Target, coenzyme PQQ synthesis protein D (PqqD) from Croceibacterium atlanticum: MAEGLSLREDVVACDLQGGKALLDLRTSKYIKLNETAALIWQWIGEHKTRDEMLAAMVETYDVDEAECRADIESLIGSMKEAGLIEESAA

Starting nanobody: QVKLEESGGGLVQAGGSLRLSCAASGSTLSIGSMGWFRQAPGKEREFVADIEFIISIKYYADSVKGRFTIYRDNYKNTVYLQMNSLKPEDTAVYYCNAVTFINGEEYWGQGTQVTVSS

Structure prediction before any mutation:
């Protein structure tokens, strides 16, 4: 059983200026992600781990590692609540 | 839903300093940025400062750059505005604002009065 984060299969993405528009095929609802959230969504789809995503952010932006890690966890939680991603139980 | 509560406003003499606080509660995982706007009597609400979460990029209006500093407290969902070298034209009601990562939902506090006397 693969552990970790994955995109929900019934959600499709379209790139927009400054983000992504997602269509949830189950509900026919459009969902918009801001630029940073869209990047994290994309990396989850590329199967990056939390550590890989954090490393990429620290390399790109002048951010405190602990603060950035906490923010990424908050976004992941928000995406789970919105039904955009899922995480396999460990 | 997100609730925002500002504090730290008051009366201060020109050249003085104040620190505003904005504490977020509720669905705080959803917050993607927090910031400050202000509204002086008879004027439209104007942008003051913003901090984008994850990437920690900070933005300031030209009128406050170099004098005001926005920062946040990790793990407490509180954002601060340190206001130094205050001028009478900084007198306004200051509002905390939060915008979510998903769908860009906006939330506003009640506002806190800052009055700078000469």
């Amino acid at each position: 059983m693969a552990e970790g984060l994955s995109l929900r299969e019934d959600v499709v993405a379209c790139d927009l200026q400054g983000g992504k528009a997602l269509l949830d095929l189950r509900t026919s609802k459009y969902i918009k992600l801001n630029e940073t959230a869209a990047l994290i969504w994309q990396w989850i789809g590329e199967h990056k781990t939390r550590d890989e995503m954090l490393a990429a952010m620290v390399e790109t932006y002048d951010v405190d590692e602990a603060e950035c890690r906490a923010d990424i966890e908050s976004l992941i939680g928000s995406m789970k609540e919105a039904g955009l991603i899922e995480e396999s139980a460990a | 839903q997100v609730k925002l509560e500002e504090s730290g406003g008051g009366l201060v003499q020109a050249g003085g300093s104040l620190r505003l606080s904005c504490a977020a509660s509720g669905s705080t995982l959803s917050i993607g940025s927090m910031g400050w706007f202000r509204q002086a009597p008879g004027k439209e609400r104007e942008f003051v400062a913003d901090i984008e979460f994850i990437i920690s990029i900070k933005y300031y209006a030209d009128s406050v750059k170099g004098r005001f500093t926005i920062y946040r407290d990790n793990y407490k969902n509180t954002v601060y505005l340190q206001m130094n070298s205050l001028k009478p034209e900084d007198t306004a009601v200051y509002y905390c604002n939060a915008v979510t990562f998903i769908n860009g939902e906006e939330y506003w506090g009640q506002g806190t009065q800052v009055t700078v006397s000469s």

The site on PqqD includes a strand (Y30 to L33), N34 and the helical T36 and A37 just after it, a patch around M57 and Y61, and a helical stretch from E67 to A82. Numbering is sequential along each chain, with no antibody scheme applied.

In the nanobody's CDR2, I54 sits among the target's T36, M57, D71, I72 and L75, with a backbone hydrogen bond to D71, while I55 and I57 lean against the target's Y61. In CDR3, F101 and N103 make backbone hydrogen bonds with the target's N34 and K32, and I102 contacts its L33, S78 and M79. L29 in CDR1 touches the target's S74, and framework R72 forms salt bridges with the target's E67 and D71.

Nothing here is measured in a lab: the structures are computed, and each effect is judged from how a prediction model rates the interface. Every step edits the nanobody and is compared with the template, meaning the best design so far.

## Step 1: positions 101 and 103

F101->W/N103->L makes predicted binding much weaker. In the template, F101 rests against the target's A37 and L75, and N103 hydrogen-bonds to the backbone of its K32 through both main chain and side chain. The variant cannot be placed reliably, so its contacts are unknown. Leucine has no side-chain group for hydrogen bonding and tryptophan adds bulk, but this pair alone cannot show which matters. The template stays.

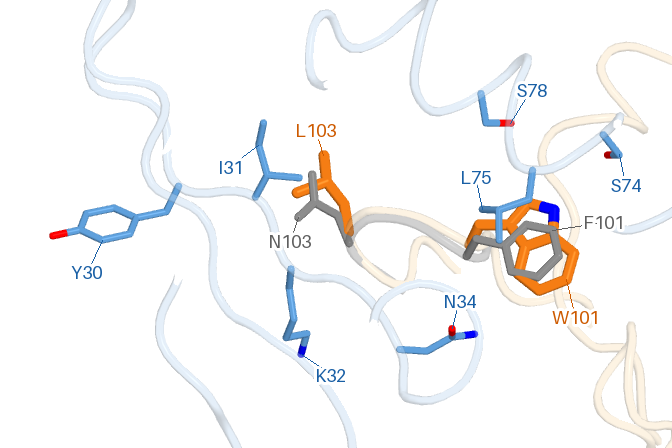
F101->W/N103->L near the target's I31, K32, N34 and L75, with old side chains in gray, new ones in orange and target residues in blue. Dashes in these pictures mark polar contacts in a single prediction; the description keeps to bonds found in a majority of the models.

## Step 2: positions 54 and 55

I54->V/I55->F is predicted to diminish binding sharply. Valine keeps the backbone hydrogen bond to the target's D71 but, one carbon shorter, no longer reaches its I72 and L75. F55 spreads from the target's Y61 onto T36, L39 and M57, while the binder's I57 loses Y61. A less well filled pocket and a loop nudged by the ring are both plausible causes. Neither edit is kept.

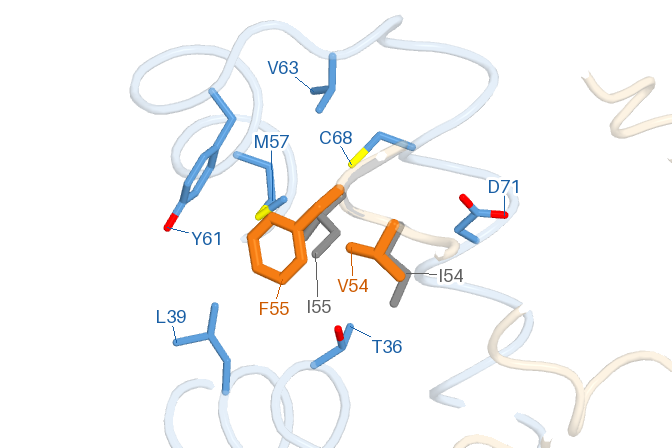
I54->V/I55->F with the target's T36, L39, M57, Y61 and D71.

## Step 3: positions 103 and 105

With N103->D/E105->P, predicted binding is far weaker. D103 still touches the target's I31 and pairs its backbone with K32, but the side-chain hydrogen bond is gone. Position 105 has no steady target contact before or after, although proline could constrain CDR3. Some contacts shift elsewhere, but none clearly accounts for so large a drop. The template is unchanged.

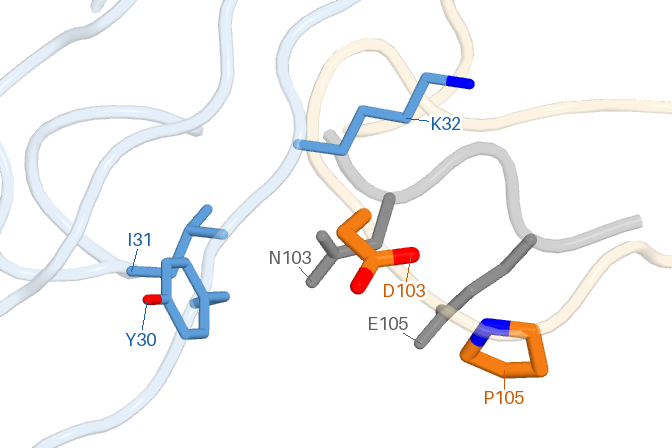
N103->D/E105->P beside the target's Y30, I31 and K32.

## Step 4: positions 29 and 30

L29->I/S30->F leaves predicted binding about the same. I29 extends from the target's S74 to G77 and S78, and F30 lies against S78 and E81, where serine only grazed S78. This part of the helix is largely polar, which may be why extra hydrophobic contact earns nothing. The edits are not carried forward.

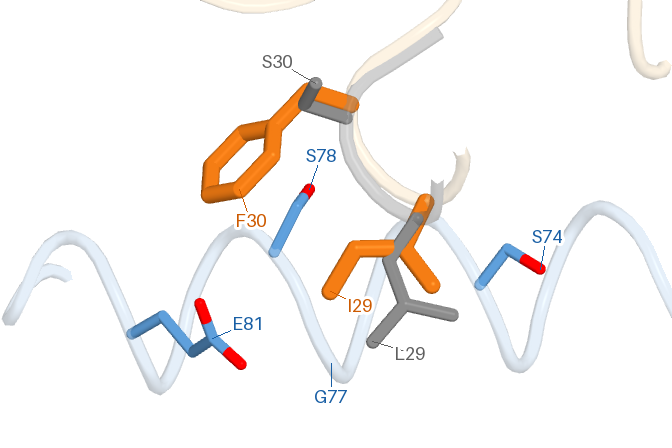
L29->I/S30->F with the target's S74, G77, S78 and E81.

## Step 5: positions 54 and 55

For I54->F/I55->P, predicted binding is much weaker. No dependable complex emerges. I54 is already closely surrounded, between the target's T36, M57, I72 and L75, so a rigid ring may not fit. Proline next door also removes a backbone NH and restricts the loop. Either could be responsible, and the template stays.

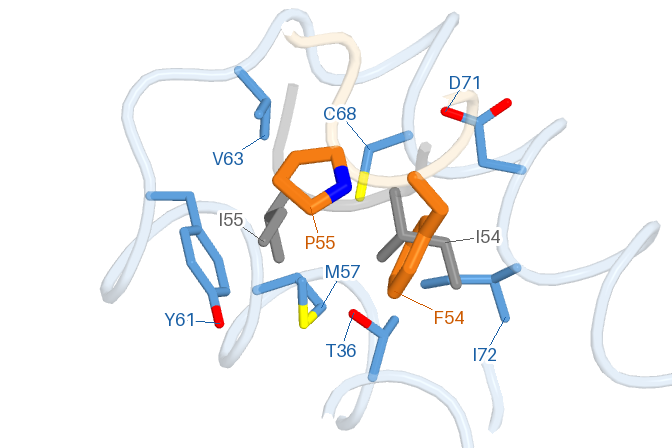
I54->F/I55->P among the target's T36, M57, Y61, D71 and I72.

## Step 6: positions 54 and 101

I54->Y/F101->T is predicted to diminish binding greatly. The model finds no convincing placement. Tyrosine brings bulk and a hydroxyl to the mostly nonpolar pocket around I54, and threonine is probably too short to cover the target's A37 and L75 as F101 does. Both original side chains touch that L75, so one patch may be disturbed from two sides. Both edits are dropped.

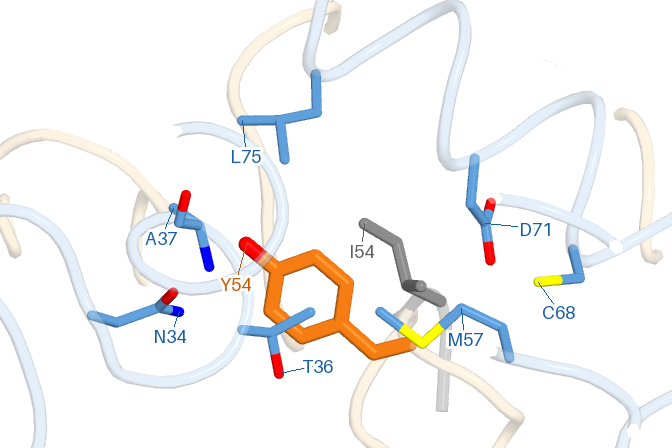
I54->Y, laid onto the template's pose, with the target's T36, M57, D71 and L75.

## Step 7: positions 55 and 56

After I55->W/S56->M, predicted binding is far weaker. In the template, I55 contacts the target's Y61 and S56 only brushes its D62, V63 and E67. The variant's binding mode is too uncertain to read. Two larger side chains may crowd CDR2 against this target loop, though that is an inference. The template holds.

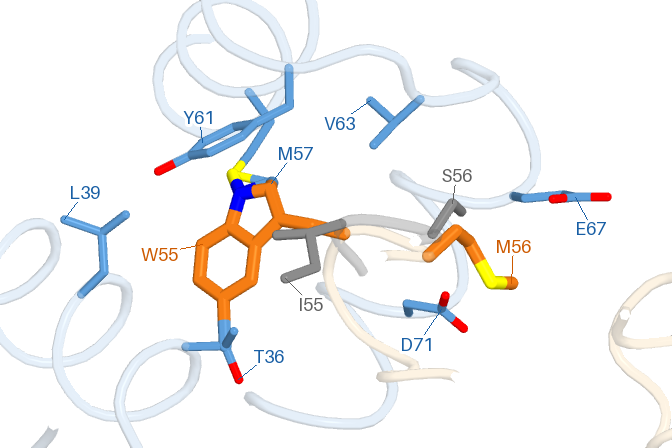
I55->W/S56->M near the target's M57, Y61, V63 and E67.

## Step 8: positions 55 and 105

I55->T/E105->Q is predicted to boost binding. Threonine keeps isoleucine's branched shape and its contact with the target's Y61, but is smaller and more polar. Q105, like the glutamate, makes no steady target contact, although shedding a negative charge could help against an acidic target. No contact is gained, and framework Y75 loses the target's A70, so the contacts don't explain the result. Both edits enter the template, with neither credited alone.

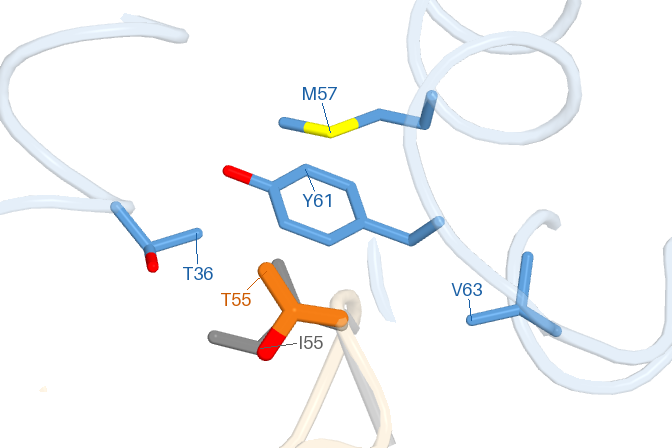
I55->T with the target's T36, M57, Y61 and V63.

## Step 9: positions 30 and 53

S30->Y/F53->L gives much weaker predicted binding. The original contacts are only marginal: S30 with the target's S78, and F53 with its T36 and D71. The variant has no reliable docked structure. Since a ring at 30 is tolerated in step 4, suspicion leans toward losing F53, which may support the loop carrying I54, but the edits are not separated. The template stays.

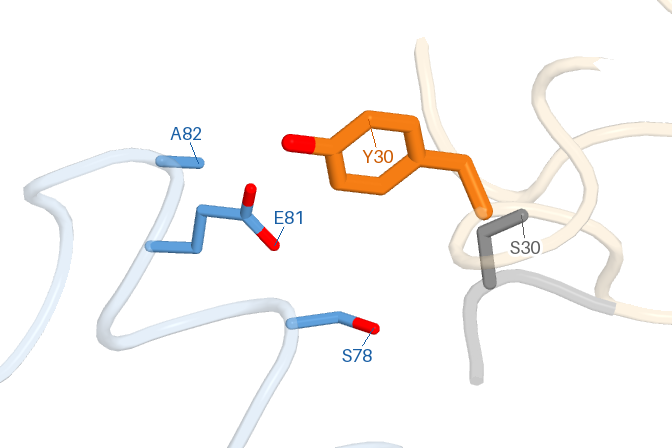
S30->Y beside the target's S78, E81 and A82.

## Step 10: positions 56 and 101

With S56->G/F101->W, predicted binding is essentially unchanged. W101 keeps the backbone bond to the target's N34 and the contacts with A37 and L75, and adds T36. G56 only skims the target's V63. Elsewhere, the binder's F53 settles against the target's D71, and N103 loses touch with I31. Tryptophan can evidently be accommodated, which points to N103->L as the likelier problem in step 1. Neither edit is adopted at this step.

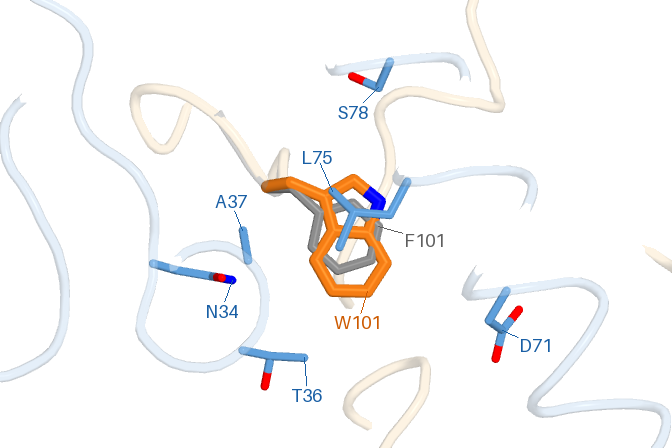
F101->W with the target's N34, T36, A37 and L75.

## Step 11: positions 29 and 56

L29->S/S56->G makes predicted binding stronger. S29 still touches the target's S74 and gains a backbone hydrogen bond to its S78, suggesting that a small polar residue lets CDR1 sit well on this helix. As in step 10, G56 comes with F53 resting against the target's D71, perhaps because glycine frees the loop backbone. That step's neutral result hints that S29 contributes here, without isolating it. The pair becomes part of the template.

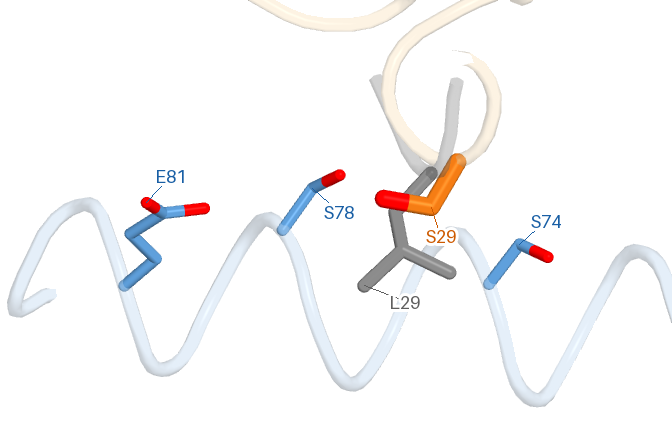
L29->S with the target's S74, S78 and E81.

## Step 12: positions 54 and 55

Predicted binding is far weaker with I54->E/T55->L. The complex can no longer be modelled with confidence. Glutamate would put a negative charge into I54's largely hydrophobic pocket, right beside the target's D71, where burial and repulsion are both likely to cost. Leucine also adds bulk where T55 meets the target's T36 and Y61. The template is retained.

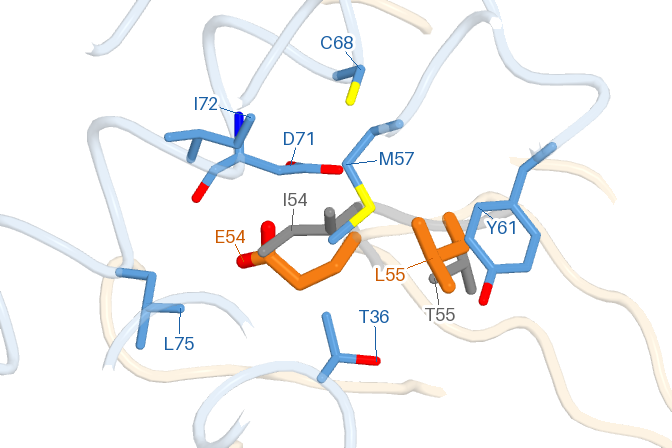
I54->E/T55->L, laid onto the template's pose, with the target's T36, M57, Y61, D71 and L75.

## Step 13: positions 52 and 102

E52->K/I102->V is predicted to diminish binding. The shorter V102 keeps the target's L33 and S78 but loses M79, and K52 gives up glutamate's faint contact with the target's T36. The bond from S29 to the target's S78 and F53's contact with D71 also disappear. Less hydrophobic filling at 102 or the charge reversal at 52 could be unsettling the loops. Neither edit is kept.

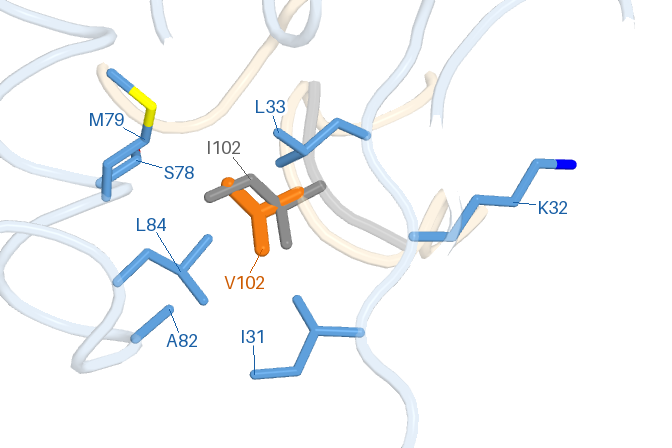
I102->V with the target's L33, S78, M79 and L84.

## Step 14: positions 30 and 102

S30->D/I102->L is predicted to boost binding. Where S30 barely reached the target's S78, D30 lies against it and makes a backbone hydrogen bond, and S29 adds a further hydrogen bond to the same residue. L102 trades the target's S78 and M79 for I31 while keeping L33, and F101 picks up T36. Losing M79 is therefore not necessarily costly. The gain may come from better polar anchoring on the helix, leucine's fit against the strand, or both. The template takes both edits.

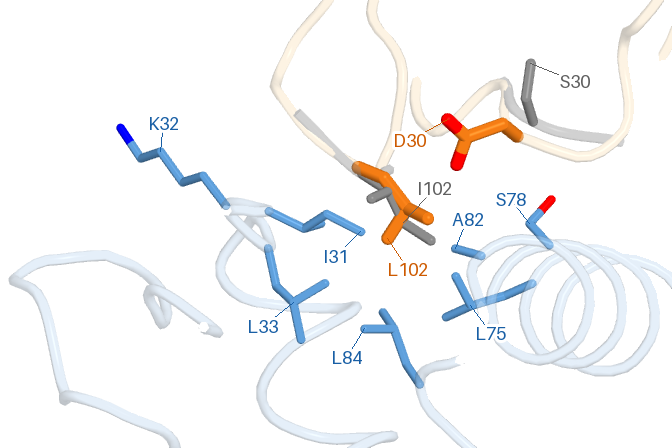
S30->D/I102->L with the target's I31, L33, L75 and S78.

## Step 15: positions 53 and 101

F53->L/F101->Q leaves predicted binding much weaker. The variant yields no trustworthy pose. Two rings are removed: F53, which lies against the target's D71, and F101, which covers its T36, A37 and L75. Polar glutamine seems a poor match for the latter patch, but F53->L also appears in the large drop of step 9, so the blame is unresolved. The template stays.

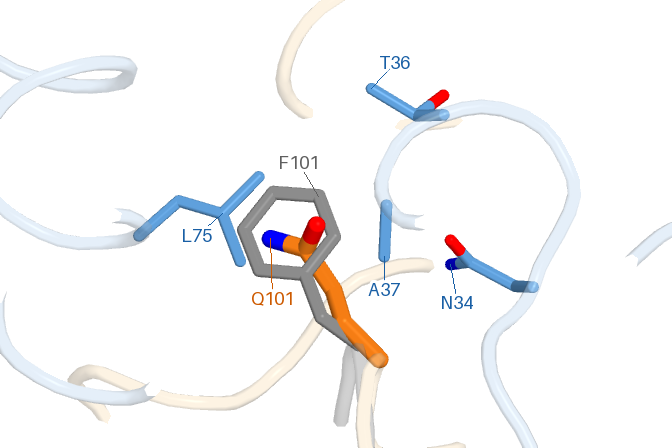
F101->Q with the target's N34, T36, A37 and L75.

## Step 16: positions 55 and 103

T55->M/N103->D is predicted to diminish binding severely. M55 keeps the target's Y61 and adds T36, while D103 retains the contact with I31 and the hydrogen bonding to K32's backbone. The contacts thus offer no explanation. Both edits do echo earlier losses, involving a larger residue at 55 or aspartate at 103, and a charge may be unwelcome at this strand edge even when the bonds survive. Neither is carried forward.

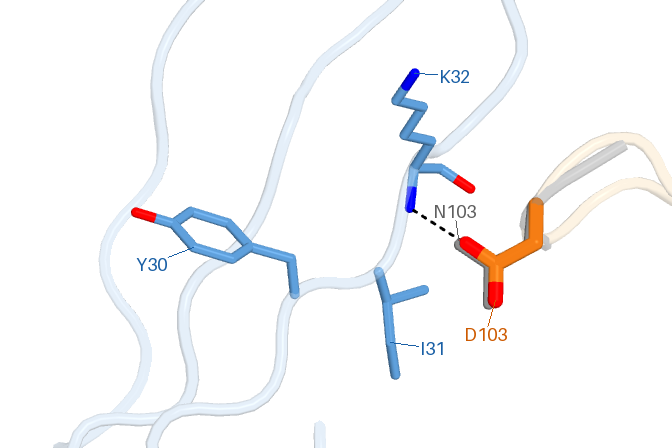
N103->D beside the target's Y30, I31 and K32.

## The final design

The best design is the template from step 14, carrying L29->S/S30->D/I55->T/S56->G/I102->L/E105->Q. Its interface is modelled with confidence, and its predicted binding is much stronger than that of the starting nanobody.

Final sequence: QVKLEESGGGLVQAGGSLRLSCAASGSTSDIGSMGWFRQAPGKEREFVADIEFITGIKYYADSVKGRFTIYRDNYKNTVYLQMNSLKPEDTAVYYCNAVTFLNGQEYWGQGTQVTVSS

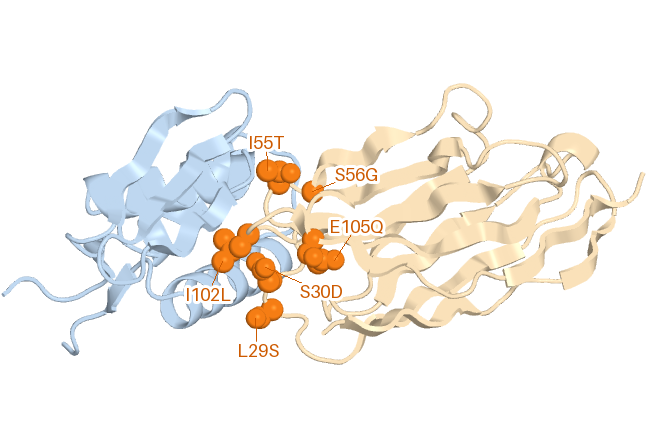
The whole final complex, with the target in pale blue, the binder in pale orange and side chains that differ from the start as orange spheres.

## What this target wants

Every edit comes in a pair, so these preferences are inferred from patterns. The predictions favor isoleucine at binder position 54, filling the pocket formed by the target's T36, M57, I72 and L75. Every variant with a shorter, aromatic or charged residue there fares far worse. Around it, they favor keeping F53, a compact threonine at 55 against the target's Y61, and glycine at 56. The binder's I57 on the target's Y61 and R72's salt bridges to E67 and D71 remain in the final model, though neither position is varied.

In CDR3, the predictions favor backbone pairing with the target's K32 and N34, an aromatic ring at 101 over its A37 and L75, leucine at 102 against its I31 and L33, and neutral asparagine at 103. Glutamine at 105 accompanies a gain without steady target contact. In CDR1, they favor small polar residues, S29 and D30, hydrogen-bonded to the target's S78, over extra hydrophobic surface.

The changes to avoid, on these predictions, are replacing I54, F53 or N103, putting proline or a bulky side chain at 55, and exchanging the ring at 101 for a polar residue.